Designing a minibinder for nascent polypeptide-associated complex protein

The binder covers a largely nonpolar surface of nascent polypeptide-associated complex protein, where a methionine-rich helical stretch meets neighbouring loops and strands.

Target sequence, possibly one domain of the protein: MIPGRMNSREMRRLMAQMGIKSTEMDDVTKVIFKGKTKDYVIDNAQVTMIEAQGVKTFQVVGTMREVPKEPEEKKEESFPEDDIKLVMEQASVSREKAIEALKASGGEPAQAIMNLMQK

Starting binder, 64 residues: SREADAEEAMRMARELVEEYRRTGDRTPLEVAREFKSRLKERFPDASPAFLTFAIVAMIRLMMQ

Backbone model:
């Protein structure tokens, strides 16, 4: 081929010679941008990762919609299961209440038990 | 503005690809390297992301 047109294999070789790697992220189907005041969702997203000069950039193609921010309540207060069970047993409360008490007590089971057993 | 810079980079890309196709005096690698040099001269503060975007776009034009 002489002038001017490259097939896909030649294009990838040229990109590699320029230090650019392009990867299709086929297992990504949804992209969520978490904004300060709202989130943006792209369902059925097609994502291409482009690496060059020590930097990864992403091309995302799809229809974007705005959504209200999800509440931050699922900061998974990941207490050890043994601590949750201790609070449940000692204060005779449900799992949900034990977790709430641990949250209020900074993750201290003894304090959570004391708070739950007061009056 | 970022939009204006992207438009100018694409104009530069189209011009260089047209020149390359008309003259045939350079390899695709030489053209891509020349384009990178022109981008750095025109946009000395350009981010790596901007440079990469423009270079990829020019290479895609060379496929057409």

At the outset, the binder's second helix lies against target Leu14, Gln17 and Met18, while its third runs from target Gln53, past Ile20 and Met15, to Met6. All structures and binding effects here come from computation, not measurement. Each trial mutates the binder and is compared with the parent sequence, the best design so far.

Trial 1. Is it true that V56R would leave predicted binding unaffected? Result: Yes, essentially unaffected. In the third helix, Arg56 keeps valine's contacts with target Met15 and Ile20 and also reaches Ile50. Its flexible hydrocarbon stem may stand in for valine, while its charge finds no evident partner. The parent sequence stays.

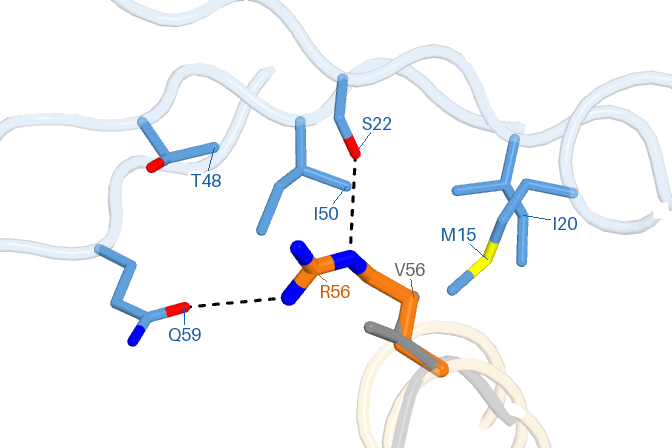
V56R near target Met15, Ile20 and Ile50, with the old side chain gray, the new one orange and target residues blue. Here and below, any dashes link polar atoms that lie close in one sampled model; the text follows the consensus of the predictions, so the two can differ.

Trial 2. Is the F53N + M63G variant predicted to bind more strongly or more weakly? Result: More strongly. At the end of the third helix, Gly63 trades methionine's contacts with target Met6 and Met11 for a backbone-to-backbone hydrogen bond with Met6, though binder Gln64 loses its bond to target Arg5. Binder Asn53 grazes target Thr57, where phenylalanine had no steady partner. Glycine may let the backbones draw closer, but the credit cannot be divided. Both mutations are carried forward.

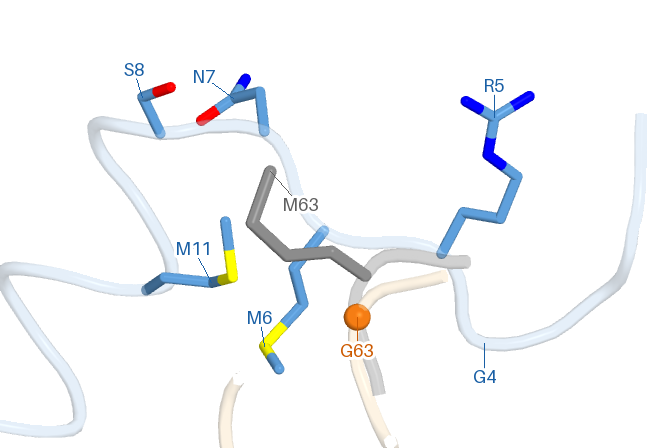
M63G beside target Arg5, Met6 and Met11.

Trial 3. Is L29Q + Q64W bad news for predicted binding? Result: Yes, it suffers. In the second helix, Gln29 hydrogen-bonds to target Gln17 but loses leucine's contact with Met18, as does binder Arg33. The terminal Trp64 spreads over target Ile2, Met6 and Asn7 and takes over Gly63's backbone bond to Met6. Binder Arg21 bonds to the target's Gly4 backbone but nears the like-charged Arg5. Lost nonpolar cover and charge repulsion may outweigh the new bonds. Neither mutation is kept.

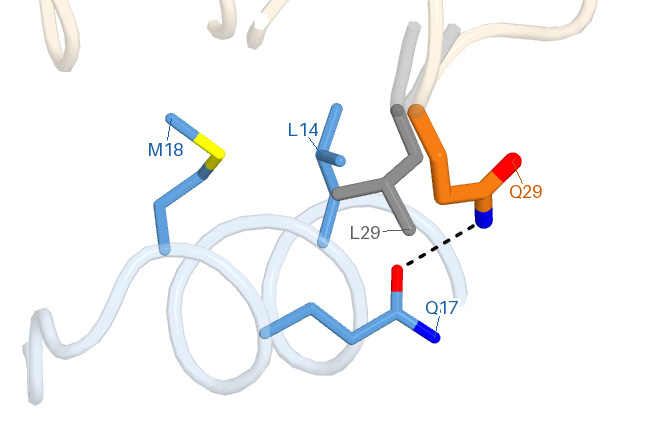
L29Q with target Leu14, Gln17 and Met18.

Trial 4. What happens to predicted binding with I55M + I59L? Result: It gets weaker. On the third helix, Met55 only brushes target Met18 and Ile20, where isoleucine sat snugly, and Leu59 retains target Leu14 and Met15 but loses Met11. Both replacements are nonpolar, so shape probably matters at one or both sites. The isoleucines remain.

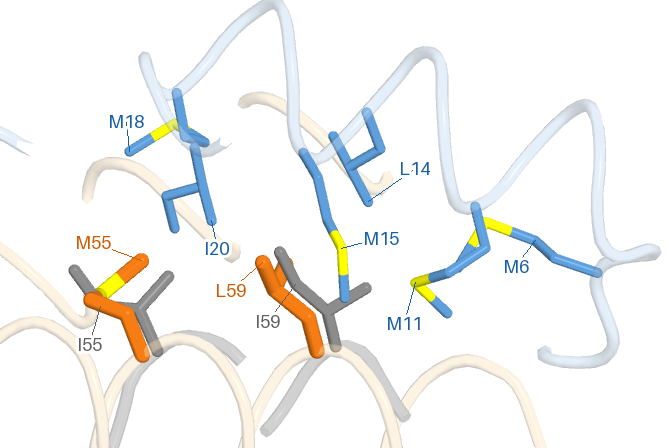
I55M + I59L among target Met11, Leu14, Met15, Met18 and Ile20.

Trial 5. Would P48I leave predicted binding unchanged? Result: No, it rises. Near the start of the third helix, proline only skims target Gln53 and Val55. Ile48 rests firmly against both and adds target Ala52. The longer, branched side chain probably buries nonpolar surface that the compact proline ring leaves exposed. P48I joins the parent sequence.

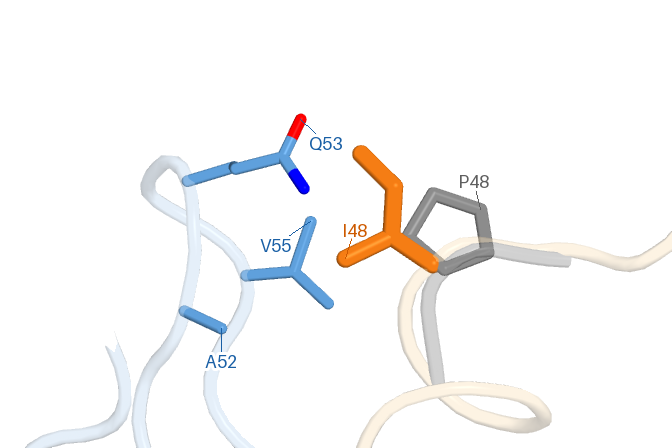
P48I next to target Ala52, Gln53 and Val55.

Trial 6. Which word fits the predicted binding of A32S + T52A, stronger or weaker? Result: Stronger. In the second helix, Ser32 touches target Met18 just as alanine did. In the third, binder Ala52 keeps threonine's contact with target Ile20 but gives up the one with target Ala52. Removing a hydroxyl from nonpolar surroundings could help, but the contacts do not explain the gain or show which mutation supplies it. Both are carried forward.

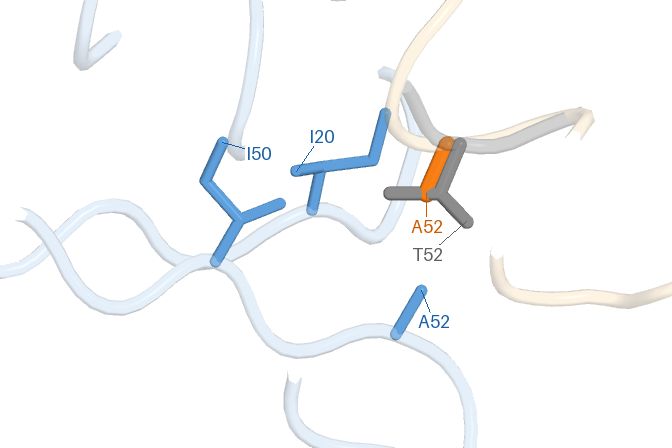
T52A facing target Ile20, Ile50 and Ala52.

Trial 7. Does R33M spell trouble for predicted binding? Result: No, it is about neutral. Arginine and methionine both lean on target Met18 from the second helix. This suggests that the contact relies on the side chain's hydrocarbon portion more than its charge. Arg33 stays.

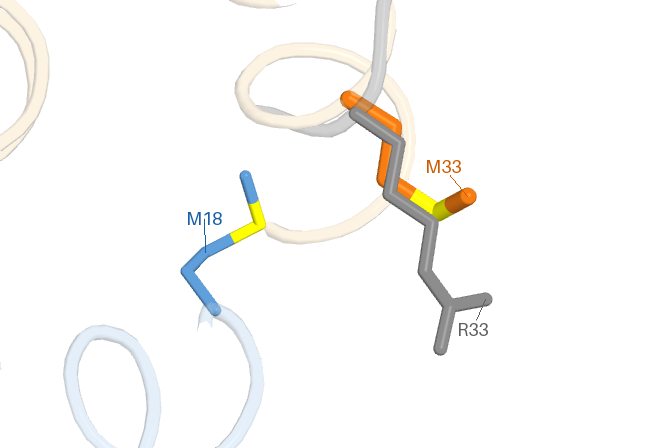
R33M alongside target Met18.

Trial 8. What becomes of predicted binding with P28G + S32K? Result: It gets far weaker. In the parent sequence, Pro28 lightly touches target Met6 and Leu14, and Ser32 meets target Met18. The variant yields no reliable bound arrangement, so its contacts cannot be read. Glycine might loosen the second helix, or lysine might force bulk and charge into a tight nonpolar spot. Both are dropped.

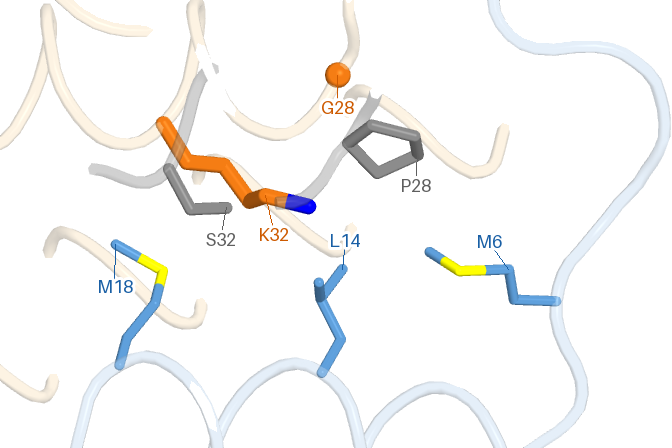
P28G + S32K with target Met6, Leu14 and Met18.

Trial 9. Is it true that K36P would make no difference to predicted binding? Result: No, it drops. Pro36 still touches target Met18, as lysine did, but binder Leu29 and Ile55 lose that residue, and binder Ala52 loses target Ile20. Proline cannot donate a backbone hydrogen bond, so it may distort the second helix and shift neighbouring contacts. Lys36 is retained.

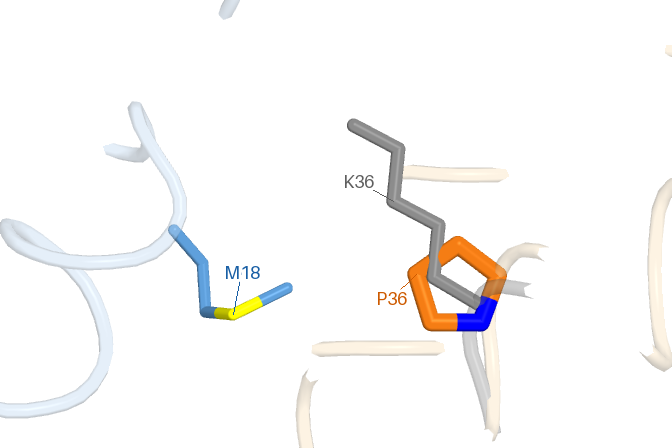
K36P beside target Met18.

Trial 10. Stronger or weaker: how is R33K + V56L expected to bind? Result: Weaker. Lys33 preserves arginine's contact with target Met18. Leu56 keeps target Met15 and Ile50 but loses Ile20, which valine also reaches. Leucine's shape is the likelier cause, since methionine was tolerated at binder position 33, though neither mutation is tested alone. The parent sequence stands.

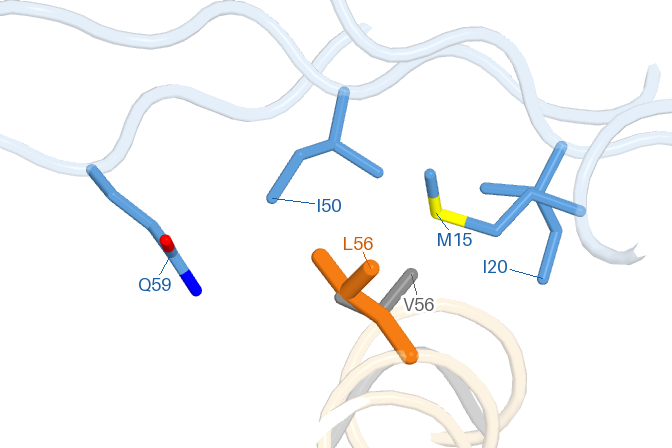
V56L among target Met15, Ile20 and Ile50.

Trial 11. Is V56I + I59Y bad news for modelled binding? Result: Yes, it suffers badly. Ile56 has the same partners as valine. Tyr59 keeps target Met11, Leu14 and Met15 and adds a hydrogen bond to the Leu14 backbone. However, binder Ile55 loses target Met18, and Gly63 loses its bond to target Met6. The added bulk may lift the third helix out of position. Neither mutation is adopted.

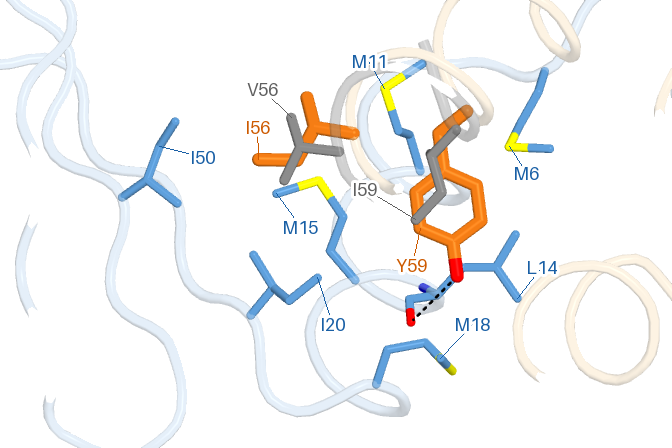
V56I + I59Y with target Met11, Leu14, Met15, Ile20 and Ile50.

Trial 12. What happens to computed binding if we go with L29M? Result: It is roughly unchanged. Met29 covers target Leu14, Gln17 and Met18 as leucine does, although binder Arg33 slips off Met18. Another nonpolar side chain of similar size seems to serve this second-helix site equally well. Leu29 stays.

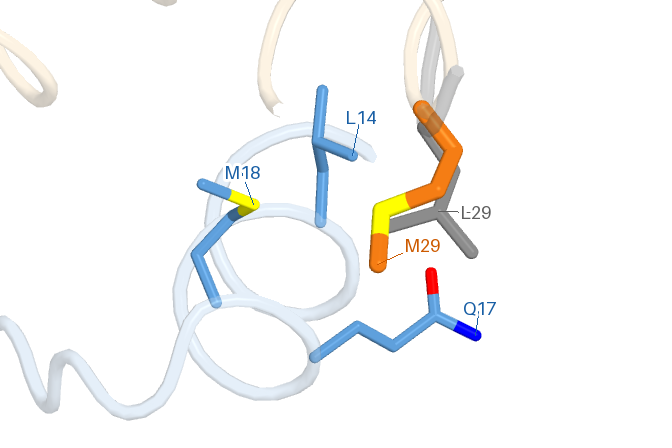
L29M against target Leu14, Gln17 and Met18.

Trial 13. Would V56I alone leave predicted binding unaffected? Result: No, it drops. Ile56 still meets target Met15, Ile20 and Ile50, but binder Arg60, a helical turn away, loses its hydrogen bond to target Gln59. The site may accommodate extra branched bulk poorly, whereas the flexible arginine of trial 1 could bend away. The loss is smaller than in trial 11, suggesting that I59Y adds a penalty there. Val56 remains.

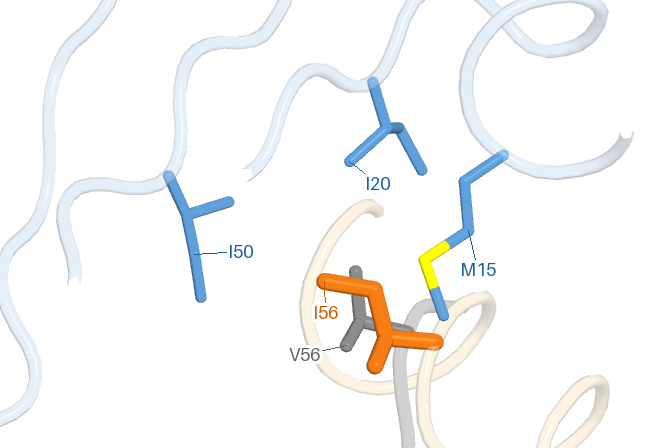
V56I with target Met15, Ile20 and Ile50.

Trial 14. Is predicted binding stronger or weaker for A52P + Q64R? Result: Weaker. Binder Pro52 keeps target Ile20 and gains target Ala52, but binder Ile48 loses that same alanine. At the binder's tail, Arg64 only grazes target Arg5, while glutamine also brushed Gly4. Proline may strain the third helix, and the arginines may repel each other; either could explain the drop. Both mutations are discarded.

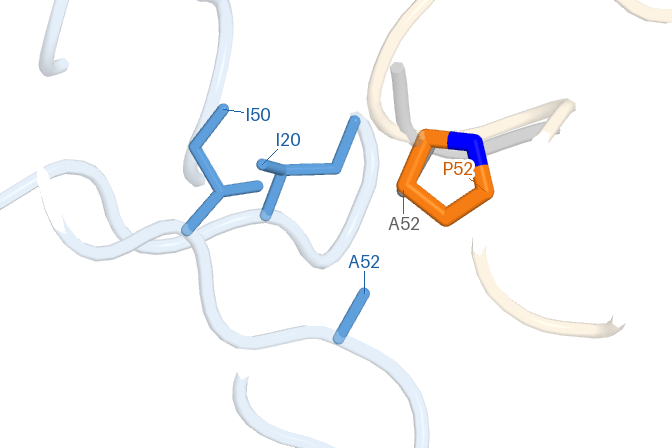
A52P near target Ile20, Ile50 and Ala52.

Trial 15. Does Y20R + G63K hurt predicted binding? Result: Yes, it suffers. In the first helix, Arg20 makes only slight contact with target Gly4, as tyrosine did. Lys63 reaches target Met11 but forfeits the backbone bond to Met6. The starting methionine also lacked that bond, so a long side chain here may hold the backbones apart, although Y20R could contribute to the loss. The parent sequence is unchanged.

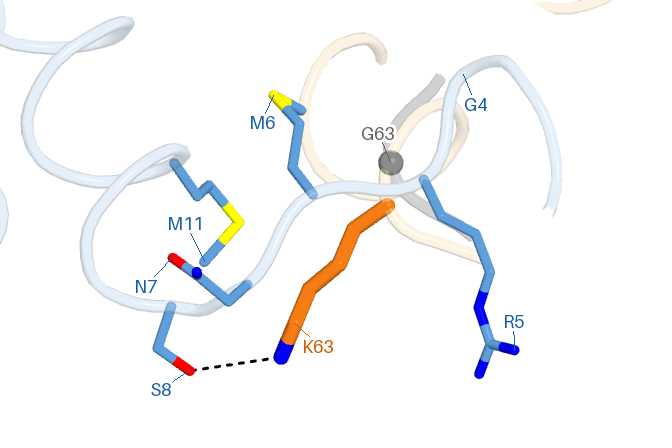
G63K near target Arg5, Met6 and Met11.

Trial 16. What does L29I do to predicted binding? Result: Very little; it is about the same. Ile29 maintains leucine's contacts with target Leu14, Gln17 and Met18. Alongside the methionine and glutamine variants, this suggests that nonpolar character matters more here than exact shape. Leu29 is kept.

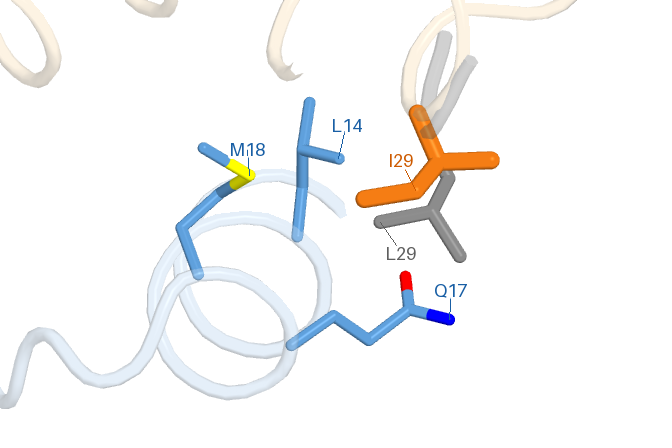
L29I beside target Leu14, Gln17 and Met18.

Trial 17. Is it true that V56I + M62T would leave modelled binding unaffected? Result: No, it drops sharply. Ile56 again keeps valine's partners while binder Arg60 loses its bond to target Gln59. Late in the third helix, Thr62 merely skims target Gly4, Arg5 and Met6, whereas methionine rests firmly on Met6. The loss exceeds that of V56I alone, so the short, polar threonine probably adds a cost. Neither mutation is kept.

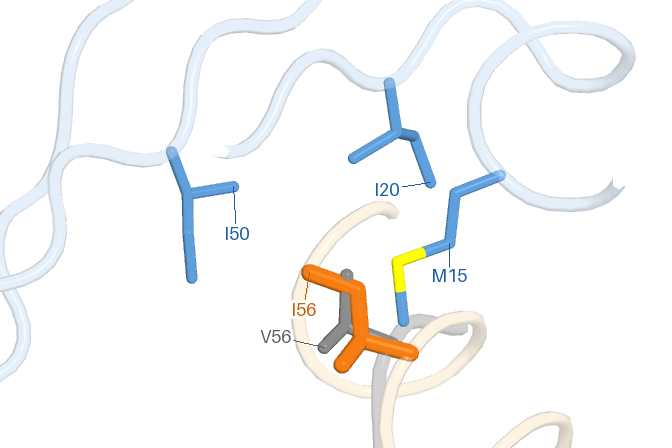
V56I amid target Met15, Ile20 and Ile50.

Trial 18. Pick the word for the predicted binding of S32F: stronger or weaker? Result: Weaker, by a wide margin. Phe32 extends beyond target Met18 to Met6 and Leu14, but binder Ala52 loses target Ile20, and Gly63 loses its bond to target Met6. The ring probably wedges the surfaces apart. A need for a small side chain also fits the alanine, serine and lysine variants. Ser32 stays.

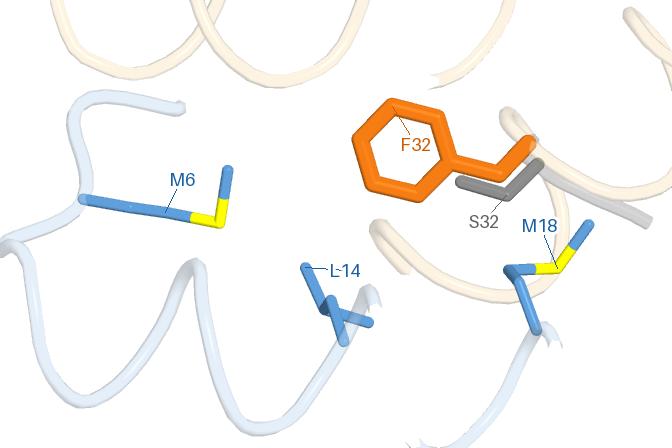
S32F among target Met6, Leu14 and Met18.

The best design overall comes from trial 6 and carries A32S + P48I + T52A + F53N + M63G. It is predicted to bind far better than the starting binder, and its interface is modelled with confidence.

Final binder: SREADAEEAMRMARELVEEYRRTGDRTPLEVSREFKSRLKERFPDASIAFLANAIVAMIRLMGQ

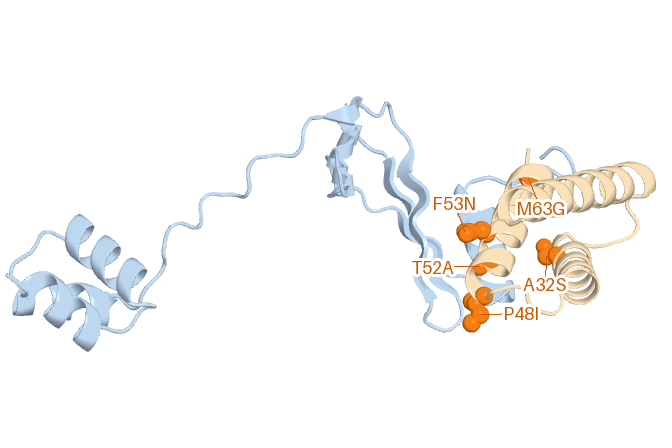
The whole final complex, with the target pale blue, the binder pale orange and side chains that differ from the start as orange spheres.

For this target, the predictions favor closely fitted nonpolar contacts. On the binder's third helix, that means Ile48 against target Ala52, Gln53 and Val55; a small Ala52 by target Ile20; Ile55 on target Met18 and Ile20; Val56 among target Met15, Ile20 and Ile50; Ile59 on target Met11, Leu14 and Met15; and Met62 on target Met6. Hydrogen bonds complete this face: binder Asn53 to target Thr57, Arg60 to target Gln59, and Gly63 to the target's Met6 backbone.

On the binder's second helix, which covers target Met18, the predictions favor leucine, isoleucine or methionine at 29, a small residue at 32, arginine or methionine at 33, and the existing lysine at 36.

They disfavor bulk at binder position 32, proline at 36 and isoleucine at 56. On the evidence of paired mutations, proline at 52, leucine at 56, tyrosine at 59, threonine at 62 and a long side chain at 63 are also best avoided. An added contact appears to be worth little when it displaces those already in place.